How does a small helical protein grip a surface where greasy side chains lie beside charged and hydrogen-bonding groups? It has to cover the nonpolar patches closely while giving partners to any polar groups it shields from water. The surface here belongs to a uracil DNA glycosylase superfamily protein from Bowdeniella, possibly a single domain of it, and the binder is a 66-residue miniprotein.

Target sequence: MTTSVPFSVYQWMRANRAEVASWAVWENPPEVLDPDSQLTTAGVGEVGFFETPTEDDYLAGVGQALQRDIVLVGLNPAGRQDKTGRVVRDVRTFGCFHDTSSVTKDHRLRAVAYHWGLWGGFIVDLDTITVETSSKVAEEKLKSDAKHRDICAQLLDETLGHLEPPRHATVVFLGGSVGDLVEKKQEFRTVFEKYFDSPGVTIWHYSHRDGLNARICNATKVLGSRQDPSGLWVPGRTDRP

Starting binder: MPYEEFEKAFKERYGEELFEELKEYAKENGLKEAVKYFEKYQEKKGIKDNYAIIAFLLIMNRNYFR

Folding the sequences together gives this model.
């Protein structure tokens, strides 16, 4: 089974999940992942490379990076208050996780994905309906409202069914709340067991103050914060001998 | 290759013997049980290294379970 994402799958995600899912590909990933380094936000908000009107454009571009055997799972779409106090979401195609604001810390996710072999993976939240500025509110709703969980799980089931990941895919939970919900709530556990033989692995959410703390960066230093850009497609880079 | 270098780095850190043991465990019992075994190994060593678990799963996913 190939790990690449066929254009038909990409098209379905663009048509049906563009505002609530994304892919772990960004412009300008950092060359070094070091706890003492300052990580730039430059390029993290660029999503133009997702515009692939033809299959040829896709295969010549972002399609080289996308992988369906890597799935990153968040809690819910980030919301921000505009000047009137309304909570709004990013409506750009695959703009989730590609926020230009340094507050969301999406540039940290870029760094982790690039250095830990997660580049090109599919990114989706457990809750694709609730837009909150506070993850606590989203988490409490998922914990307490079984009908809401069931709806979210049905949407995940549809999404993963179209992705068609291999059963041995690598699944990473972005934050303890995500891992806990999947373990403890049948609606989510059933979906992940339907599609995956591998367990999900929880890491600290990258927006946490200690998201690149010593525990994560010590593992990176020991297991090789290895940059090997020759095998990875990165938007805007030409790696020619 | 990134995955060859990832596997080499894992073996340098955890030893080839443990890696082969985890691989055999995964082959016989599945990935979930192999991860539980590795988590118990880490607990005995006073380690909590979820990135090493991700590395193991990536290596198995890409090199051995296609």
């Amino acid at each position: 089974m190939t790990t690449s994402v066929p254009f038909s799958v990409y098209q379905w995600m663009r048509a049906n999940r563009a505002e609530v899912a994304s892919w772990a590909v960004w412009e300008n990933p950092p060359e070094v992942l070091d706890p003492d380094s300052q990580l730039t936000t430059a390029g993290v908000g660029e999503v133009g490379f997702f515009e692939t009107p033809t299959e040829d454009d896709y295969l010549a571009g972002v399609g080289q990076a996308l992988q369906r055997d890597i799935v990153l799972v968040g809690l819910n779409p980030a919301g921000r208050q505009d000047k009137t106090g309304r909570v709004v979401r990013d409506v750009r195609t695959f703009g989730c996780f590609h926020d230009t604001s340094s507050v969301t810390k999406d540039h940290r996710l870029r760094a982790v994905a690039y250095h830990w072999g997660l580049w090109g993976g599919f990114i989706v939240d457990l809750d694709t309906i609730t837009v909150e500025t506070s993850s606590k509110v989203a988490e409490e709703k998922l914990k307490s409202d079984a009908k809401h969980r069931d709806i979210c799980a049905q949407l995940l089931d549809e999404t993963l069914g179209h992705l068609e990941p291999p059963r041995h895919a690598t699944v990473v939970f972005l934050g303890g709340s995500v891992g806990d919900l999947v373990e403890k709530k049948q609606e989510f556990r059933t979906v992940f067991e339907k599609y995956f033989d591998s367990p999900g692995v929880t890491i600290w959410h990258y927006s946490h103050r200690d998201g690149l703390n010593a525990r994560i960066c010590n593992a990176t230093k020991v297991l090789g914060s290895r940059q090997d850009p020759s095998g990875l497609w990165v938007p805007g880079r030409t790696d020619r001998p | 290759m990134p995955y060859e270098e990832f596997e080499k780095a894992f073996k340098e850190r955890y030893g080839e013997e443990l890696f082969e043991e985890l691989k055999e465990y995964a082959k016989e019992n599945g990935l979930k049980e192999a991860v539980k075994y590795f988590e118990k190994y880490q607990e005995k060593k006073g380690i909590k290294d979820n990135y090493a678990i991700i590395a193991f799963l990536l290596i198995m996913n890409r090199n051995y379970f296609r």

All structures and outcomes below come from a computer model, so they are predictions that no measurement has verified.

At the start, the binder's fourth helix lies across the target's strand residues Ile70, Thr170, Val172, Val201 and Ile203, and ends near the target's loop residues Asp69 and His168. Its first and third helices flank this contact. Each step mutates the template, meaning the best binder so far, and is judged against it.

## Step 1: Y51M/R62K/F65L

What comes of trading two aromatic rings for aliphatic chains, and arginine for lysine? Y51M/R62K/F65L is predicted to be advantageous and becomes the template. Binder Met51 keeps the tyrosine's packing against target Trp116, Ile203 and Ala219, though not Ile216; a flexible chain may settle more easily there. Binder Lys62 preserves the salt bridge to target Asp69 and adds a hydrogen bond to target Gln67. Binder Leu65 still rests on target His168 but loses a backbone hydrogen bond. No one mutation can take the credit.

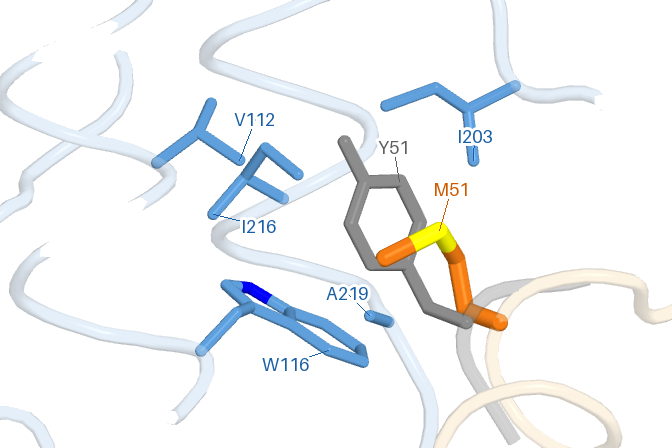
Y51M, with the old side chain gray, the new one orange, and target residues including Trp116, Ile203 and Ala219 blue. Dashes in these pictures mark polar contacts in a single prediction; the text goes by what most predictions agree on, which may be fewer bonds.

## Step 2: E12R/M51F/K62H

How do rings at positions 51 and 62 fare, alongside a charge reversal? E12R/M51F/K62H underperforms badly in silico. Binder Phe51 meets the same residues as methionine, and Arg12 only grazes the target. Binder His62, probably uncharged, loses the salt bridge to target Asp69, although binder Arg66 picks one up. Binder Asn61 also loses its hydrogen bond to target Thr170. Disruption of this polar cluster is a plausible cause.

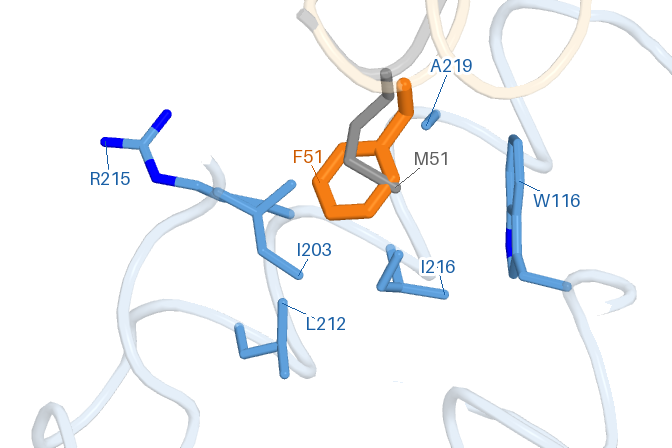
M51F beside target Trp116, Ile203, Ile216 and Ala219.

## Step 3: E5I/R13E/L65F

What if phenylalanine returns to position 65 while the first helix changes? E5I/R13E/L65F is predicted to be tolerated, with no real gain, so the template stays. Binder Phe65 recovers the backbone hydrogen bond to target His168, while binder Ile5 and Glu13 merely brush the target. Position 65 seems to accept either hydrophobic residue.

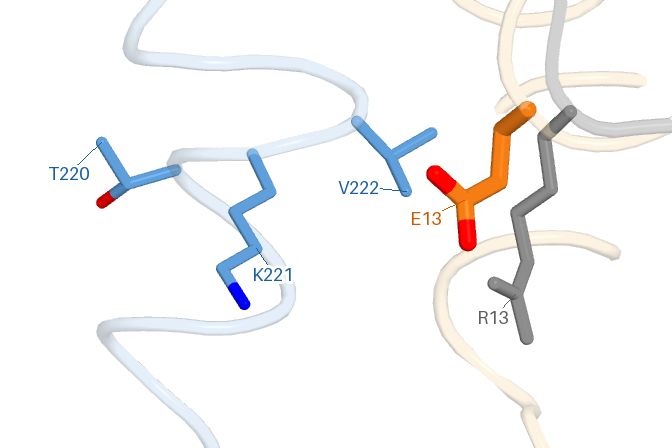
R13E near target Thr220, Lys221 and Val222.

## Step 4: L31G/K32Q/R66F

What happens with smaller residues in the third helix and an aromatic C-terminus? L31G/K32Q/R66F scores far below the template, and the model cannot place it reliably. In the template, binder Leu31 and Lys32 together cover target His168, Ser198 and Pro199, while binder Arg66 makes little contact. Glycine removes the leucine's packing surface and tends to destabilize helices, making it the likeliest suspect.

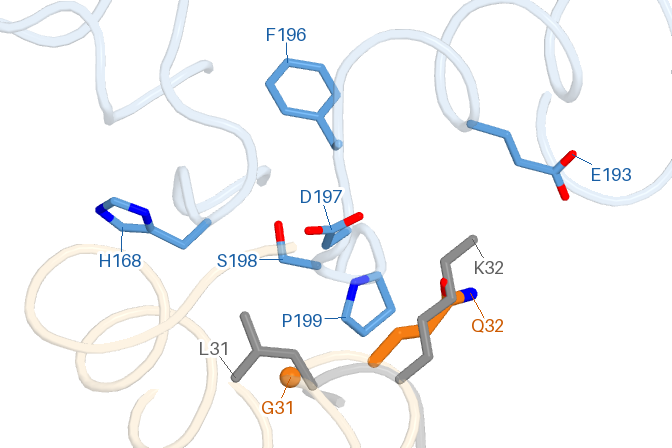
L31G and K32Q laid onto the template's pose, with target His168, Ser198 and Pro199.

## Step 5: N61Q/L65D

What do a longer amide and a new acid do? With N61Q/L65D the modelled interaction gets much weaker, and no dependable pose emerges. The template's Asn61 hydrogen-bonds to target His168, Thr170 and the Asp69 backbone, and glutamine's extra carbon could overshoot these partners. Binder Asp65 also puts a charge where leucine covered target His168. Either could be responsible.

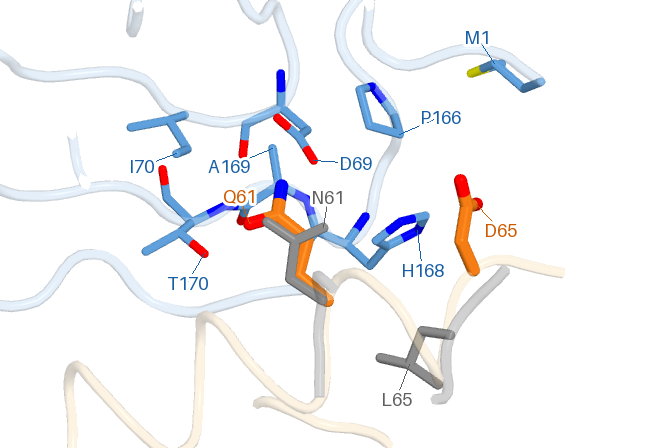
N61Q and L65D laid onto the template's pose, with target Asp69, His168 and Thr170.

## Step 6: F6R/R66W

Can an aromatic and a charged position swap character? F6R/R66W is predicted to be highly damaging. Binder Phe6 packs against target Trp116, Leu223 and Ser225. Arginine in its place keeps only Trp116, adding a hydrogen bond to that residue's backbone, and binder Trp66 finds no lasting partner. The new bond probably cannot repay the lost nonpolar cover.

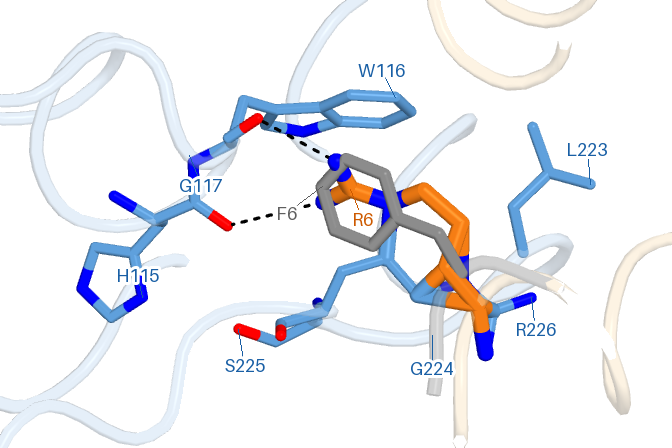
F6R among target Trp116, Leu223 and Ser225.

## Step 7: K27I/I54V

What follows from replacing a lysine and trimming an isoleucine by one carbon? K27I/I54V outperforms the template in silico and takes its place. Binder position 27 has no steady contact before or after, and binder Val54 sits on target Val172 and Val201 just as isoleucine did. The contacts do not explain the gain, which could come from a closer fit at 54 or an effect of Ile27 on the binder's fold.

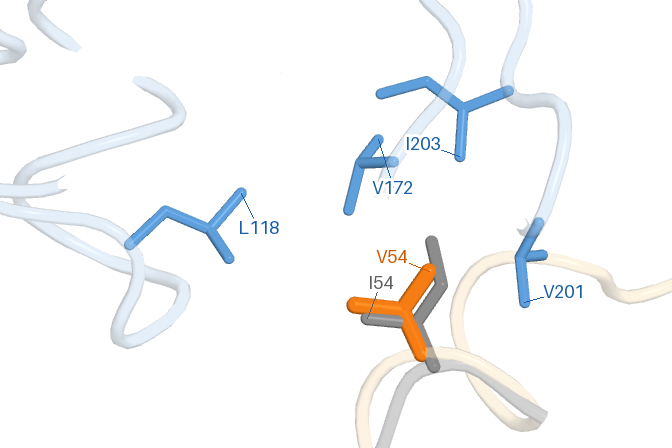
I54V facing target Leu118, Val172, Val201 and Ile203.

## Step 8: P2I/E5I/R13Y

How does a more hydrophobic N-terminal region behave? P2I/E5I/R13Y scores about level with the template and is not kept. Binder Ile2 skims target Gly117, binder Ile5 leans on target Arg226, and binder Tyr13 takes over the arginine's packing on target Val222. These rim contacts probably stay too exposed to add much.

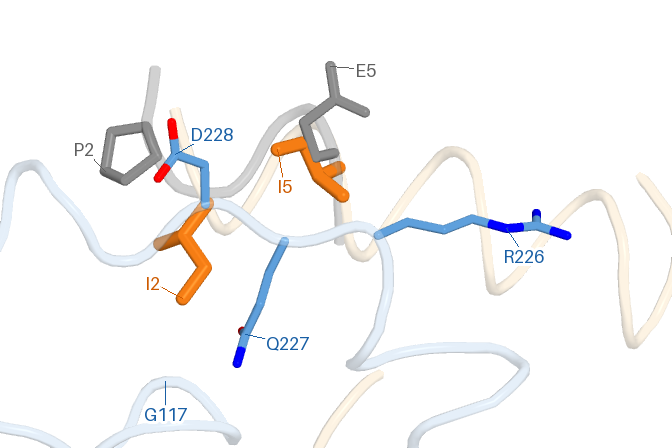
P2I and E5I near target Gly117, Arg226 and Gln227.

## Step 9: F10L/Y14I/L58A

What is the effect of shrinking three large side chains? The modelled interaction gets far weaker with F10L/Y14I/L58A, and the binder's placement becomes uncertain. The template's Leu58 nestles among target Ile70, Gly117, Leu118 and Thr170, where alanine would likely leave a cavity. Binder Phe10 and Tyr14 have little or no target contact, but replacing them might loosen the fold.

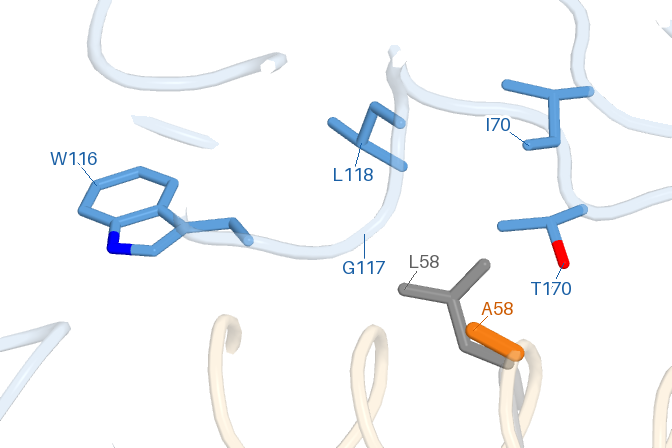
L58A facing target Ile70, Gly117, Leu118 and Thr170.

## Step 10: L31I/N61T

How do two beta-branched replacements compare? L31I/N61T scores well below the template. Binder Thr61 bonds to target Thr170 and the His168 backbone but loses the asparagine's hydrogen bonds to target Asp69. Binder Ile31 exchanges target His168 for Asp197, and binder Leu57 slides from target Pro199 to Thr170. A lone hydroxyl seems unable to span the partners that the amide reaches, though Ile31 may share the blame.

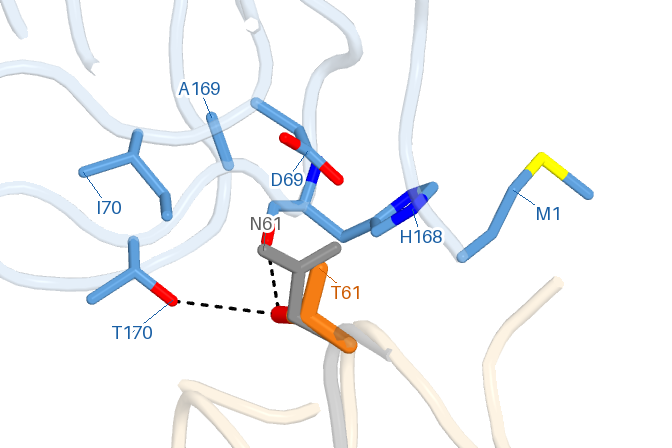
N61T among target Asp69, His168 and Thr170.

## Step 11: R13M/N61K

What if position 13 loses a positive charge and position 61 gains one? R13M/N61K is predicted to be severely damaging, leaving no trustworthy pose. Lysine might seem a natural partner for target Asp69, but it is long and only donates hydrogen bonds, whereas binder Asn61 can both donate and accept. Binder position 13, beside target Val222, has tolerated other residues, so suspicion falls on Lys61.

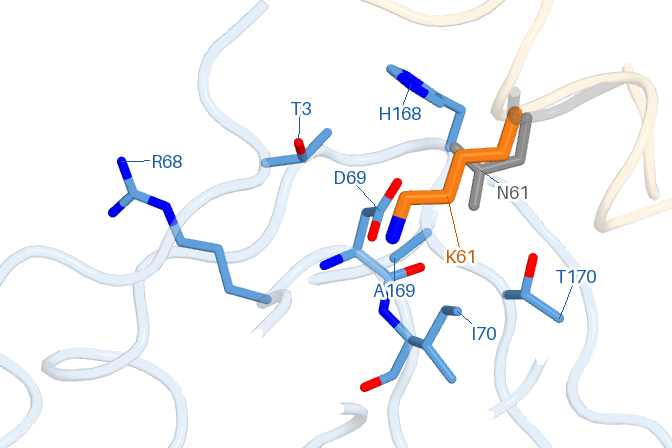
N61K laid onto the template's pose, with target Asp69, His168 and Thr170.

## Step 12: V35F/A52M/R66M

How does the binder respond when two small residues grow and the terminal charge goes? V35F/A52M/R66M underperforms by a wide margin in silico, with no reliable placement. In the template, Val35 touches target Pro199, Ala52 lies just within reach of target Leu223, and the Arg66 backbone bonds to target His168. Extra bulk at 35 or 52 may crowd the interface or the binder's own core.

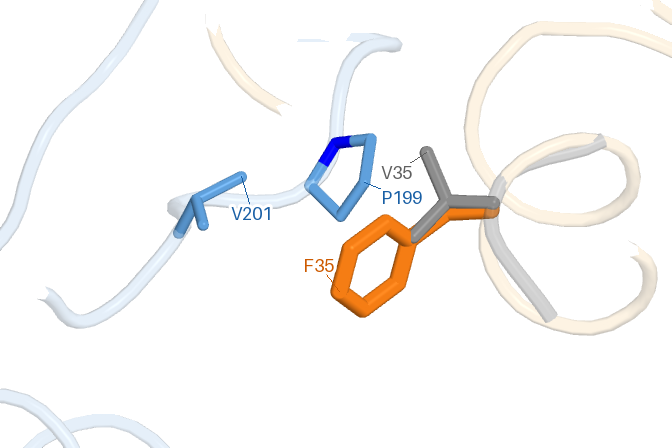
V35F laid onto the template's pose, with target Pro199 and Val201.

## Step 13: L31Y/N50M/M51Y

What do two tyrosines and a methionine bring? L31Y/N50M/M51Y scores far below the template. The binder shifts, and its Tyr31 lands on target Trp204 and Asp210, away from His168 and Ser198. Binder positions 50 and 51 lose steady contact, including the hydrogen bond from Asn50 to the backbone of target Thr202, which a methionine side chain cannot make. Tyr51 sat in the starting interface, so the other mutations more likely drive the move.

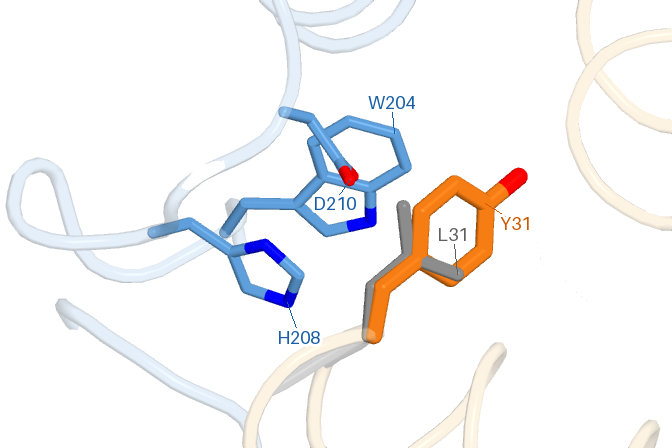
L31Y with the old binder laid onto the new pose, near target Trp204, His208 and Asp210.

## Step 14: E5K/R13D/V54T

What results from two charge reversals and a new hydroxyl? With E5K/R13D/V54T the modelled interaction gets weaker. Binder Lys5 and Asp13 gain salt bridges to target Asp228 and Arg226, respectively. However, binder Thr54 only brushes target Val172 and Val201, and binder Met51 loses target Ala219. Threonine has valine's shape but is polar, and exposed salt bridges probably cannot offset that mismatch on a greasy patch.

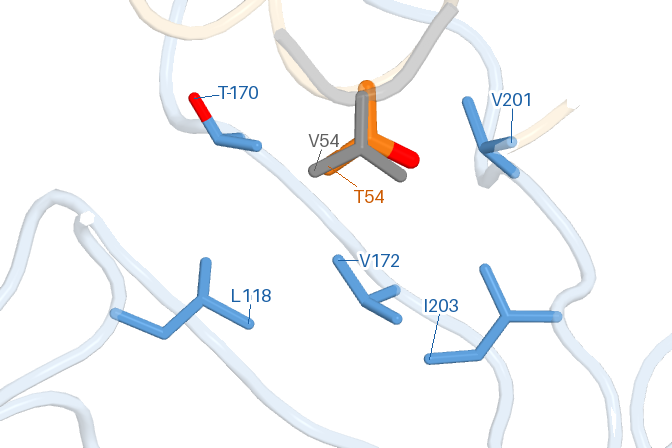
V54T facing target Val172, Val201 and Ile203.

## Step 15: A52I/L57I

What do two isoleucines do in the fourth helix? A52I/L57I is predicted to be strongly damaging, and the model settles on no convincing pose. The template's Leu57 packs against target Pro199, while its Ala52 hardly reaches target Leu223. Isoleucine branches close to the backbone and may crowd either spot. Both variants that enlarge Ala52 fare poorly, though neither isolates it.

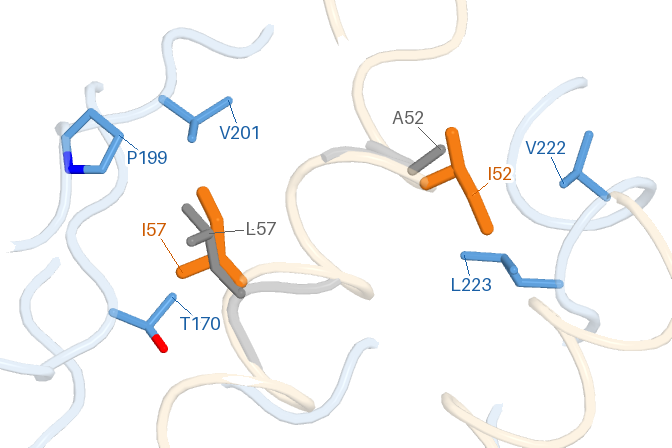
A52I and L57I laid onto the template's pose, with target Pro199, Val201 and Leu223.

## Step 16: E5S/L31Q/K32Y

How do three uncharged polar replacements perform? E5S/L31Q/K32Y falls far short of the template in silico. Binder Ser5 stays marginal, and binder Tyr32 keeps the contact with target Pro199, but binder Gln31 scarcely reaches target His168 and Ser198. Binder Asn61 loses its hydrogen bonds to target Asp69 while gaining one to the His168 backbone, and binder Leu57 leaves target Pro199. Leu31 may therefore help hold the neighbouring helix in position.

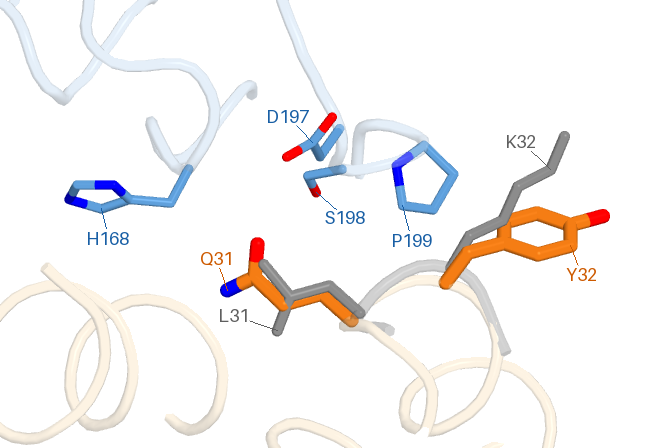
L31Q and K32Y beside target His168, Ser198 and Pro199.

## Step 17: A9G/K62R

What happens when arginine returns to position 62, together with a glycine? A9G/K62R scores far below the template. Binder Gly9 gives up most of the packing on target Leu223. Binder Arg62 abandons target Gln67 and Asp69 for Met1 and Thr2, and lies near the like charge of target Arg226. Binder Leu57 also loses target Pro199. Arginine paired with Asp69 in the starting design, so a helix loosened by glycine may contribute here.

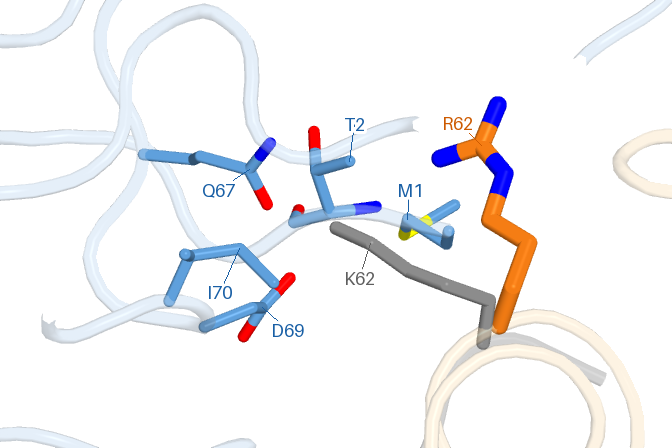
K62R near target Met1, Thr2, Gln67 and Asp69.

## Step 18: L58M/N61S

What does an unbranched chain at 58 do alongside a smaller polar residue at 61? L58M/N61S underperforms in silico. Binder Met58 retains the leucine's partners and adds target Trp116. Binder Ser61 bonds only to target His168, losing Asp69 and Thr170, and binder Leu57 comes off target Pro199. The reduced hydrogen-bond network is the more likely cause.

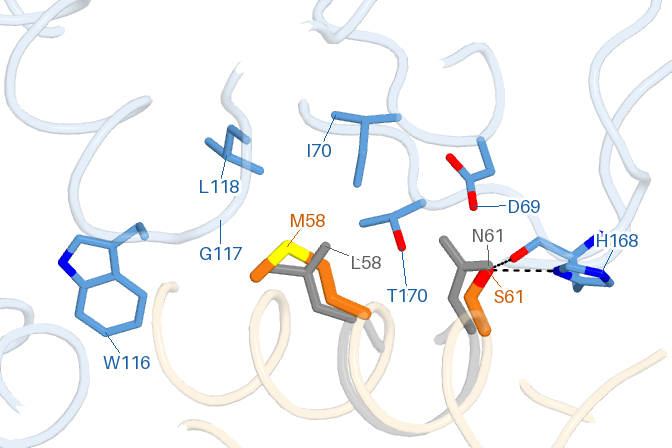
L58M and N61S with target Asp69, Ile70, Trp116, His168 and Thr170.

## What the target asks for

The best design combines steps 1 and 7, carrying K27I/Y51M/I54V/R62K/F65L. It scores far above the starting binder, with a confidently modelled interface.

Final binder: MPYEEFEKAFKERYGEELFEELKEYAIENGLKEAVKYFEKYQEKKGIKDNMAIVAFLLIMNKNYLR

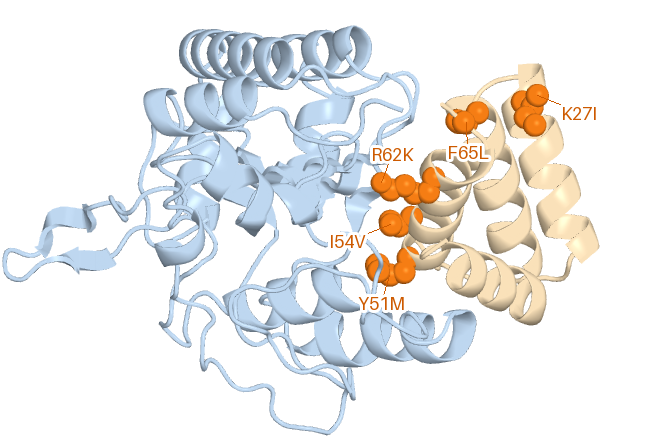
The final complex, with the target pale blue, the binder pale orange, and side chains that differ from the start as orange spheres.

Because mutations always came in groups, each preference below is an inference. The predictions favor a nonpolar face on the binder's fourth helix: Met51 against target Trp116, Ile203 and Ala219, Val54 on target Val172 and Val201, Leu57 on target Pro199, and leucine or a similarly sized chain at 58, beside target Ile70 and Leu118.

They favor precise polar groups at both ends of that face. Binder Asn50 bonds to the target's Thr202 backbone, and binder Lys62 pairs with target Gln67 and Asp69. Binder Asn61 links target Asp69, His168 and Thr170, and every variant replacing it scores lower.

On the flanks, the model prefers binder Phe6 on target Trp116, Ala9 on target Leu223, Leu31 on target His168 and Ser198, and leucine or phenylalanine at 65 over target His168. Binder positions 2, 5 and 13 appear permissive.

The predictions argue against glycine in the contacting helices, extra bulk at binder positions 35 and 52, polar residues at 6, 31 and 54, and trading central packing for salt bridges at the rim.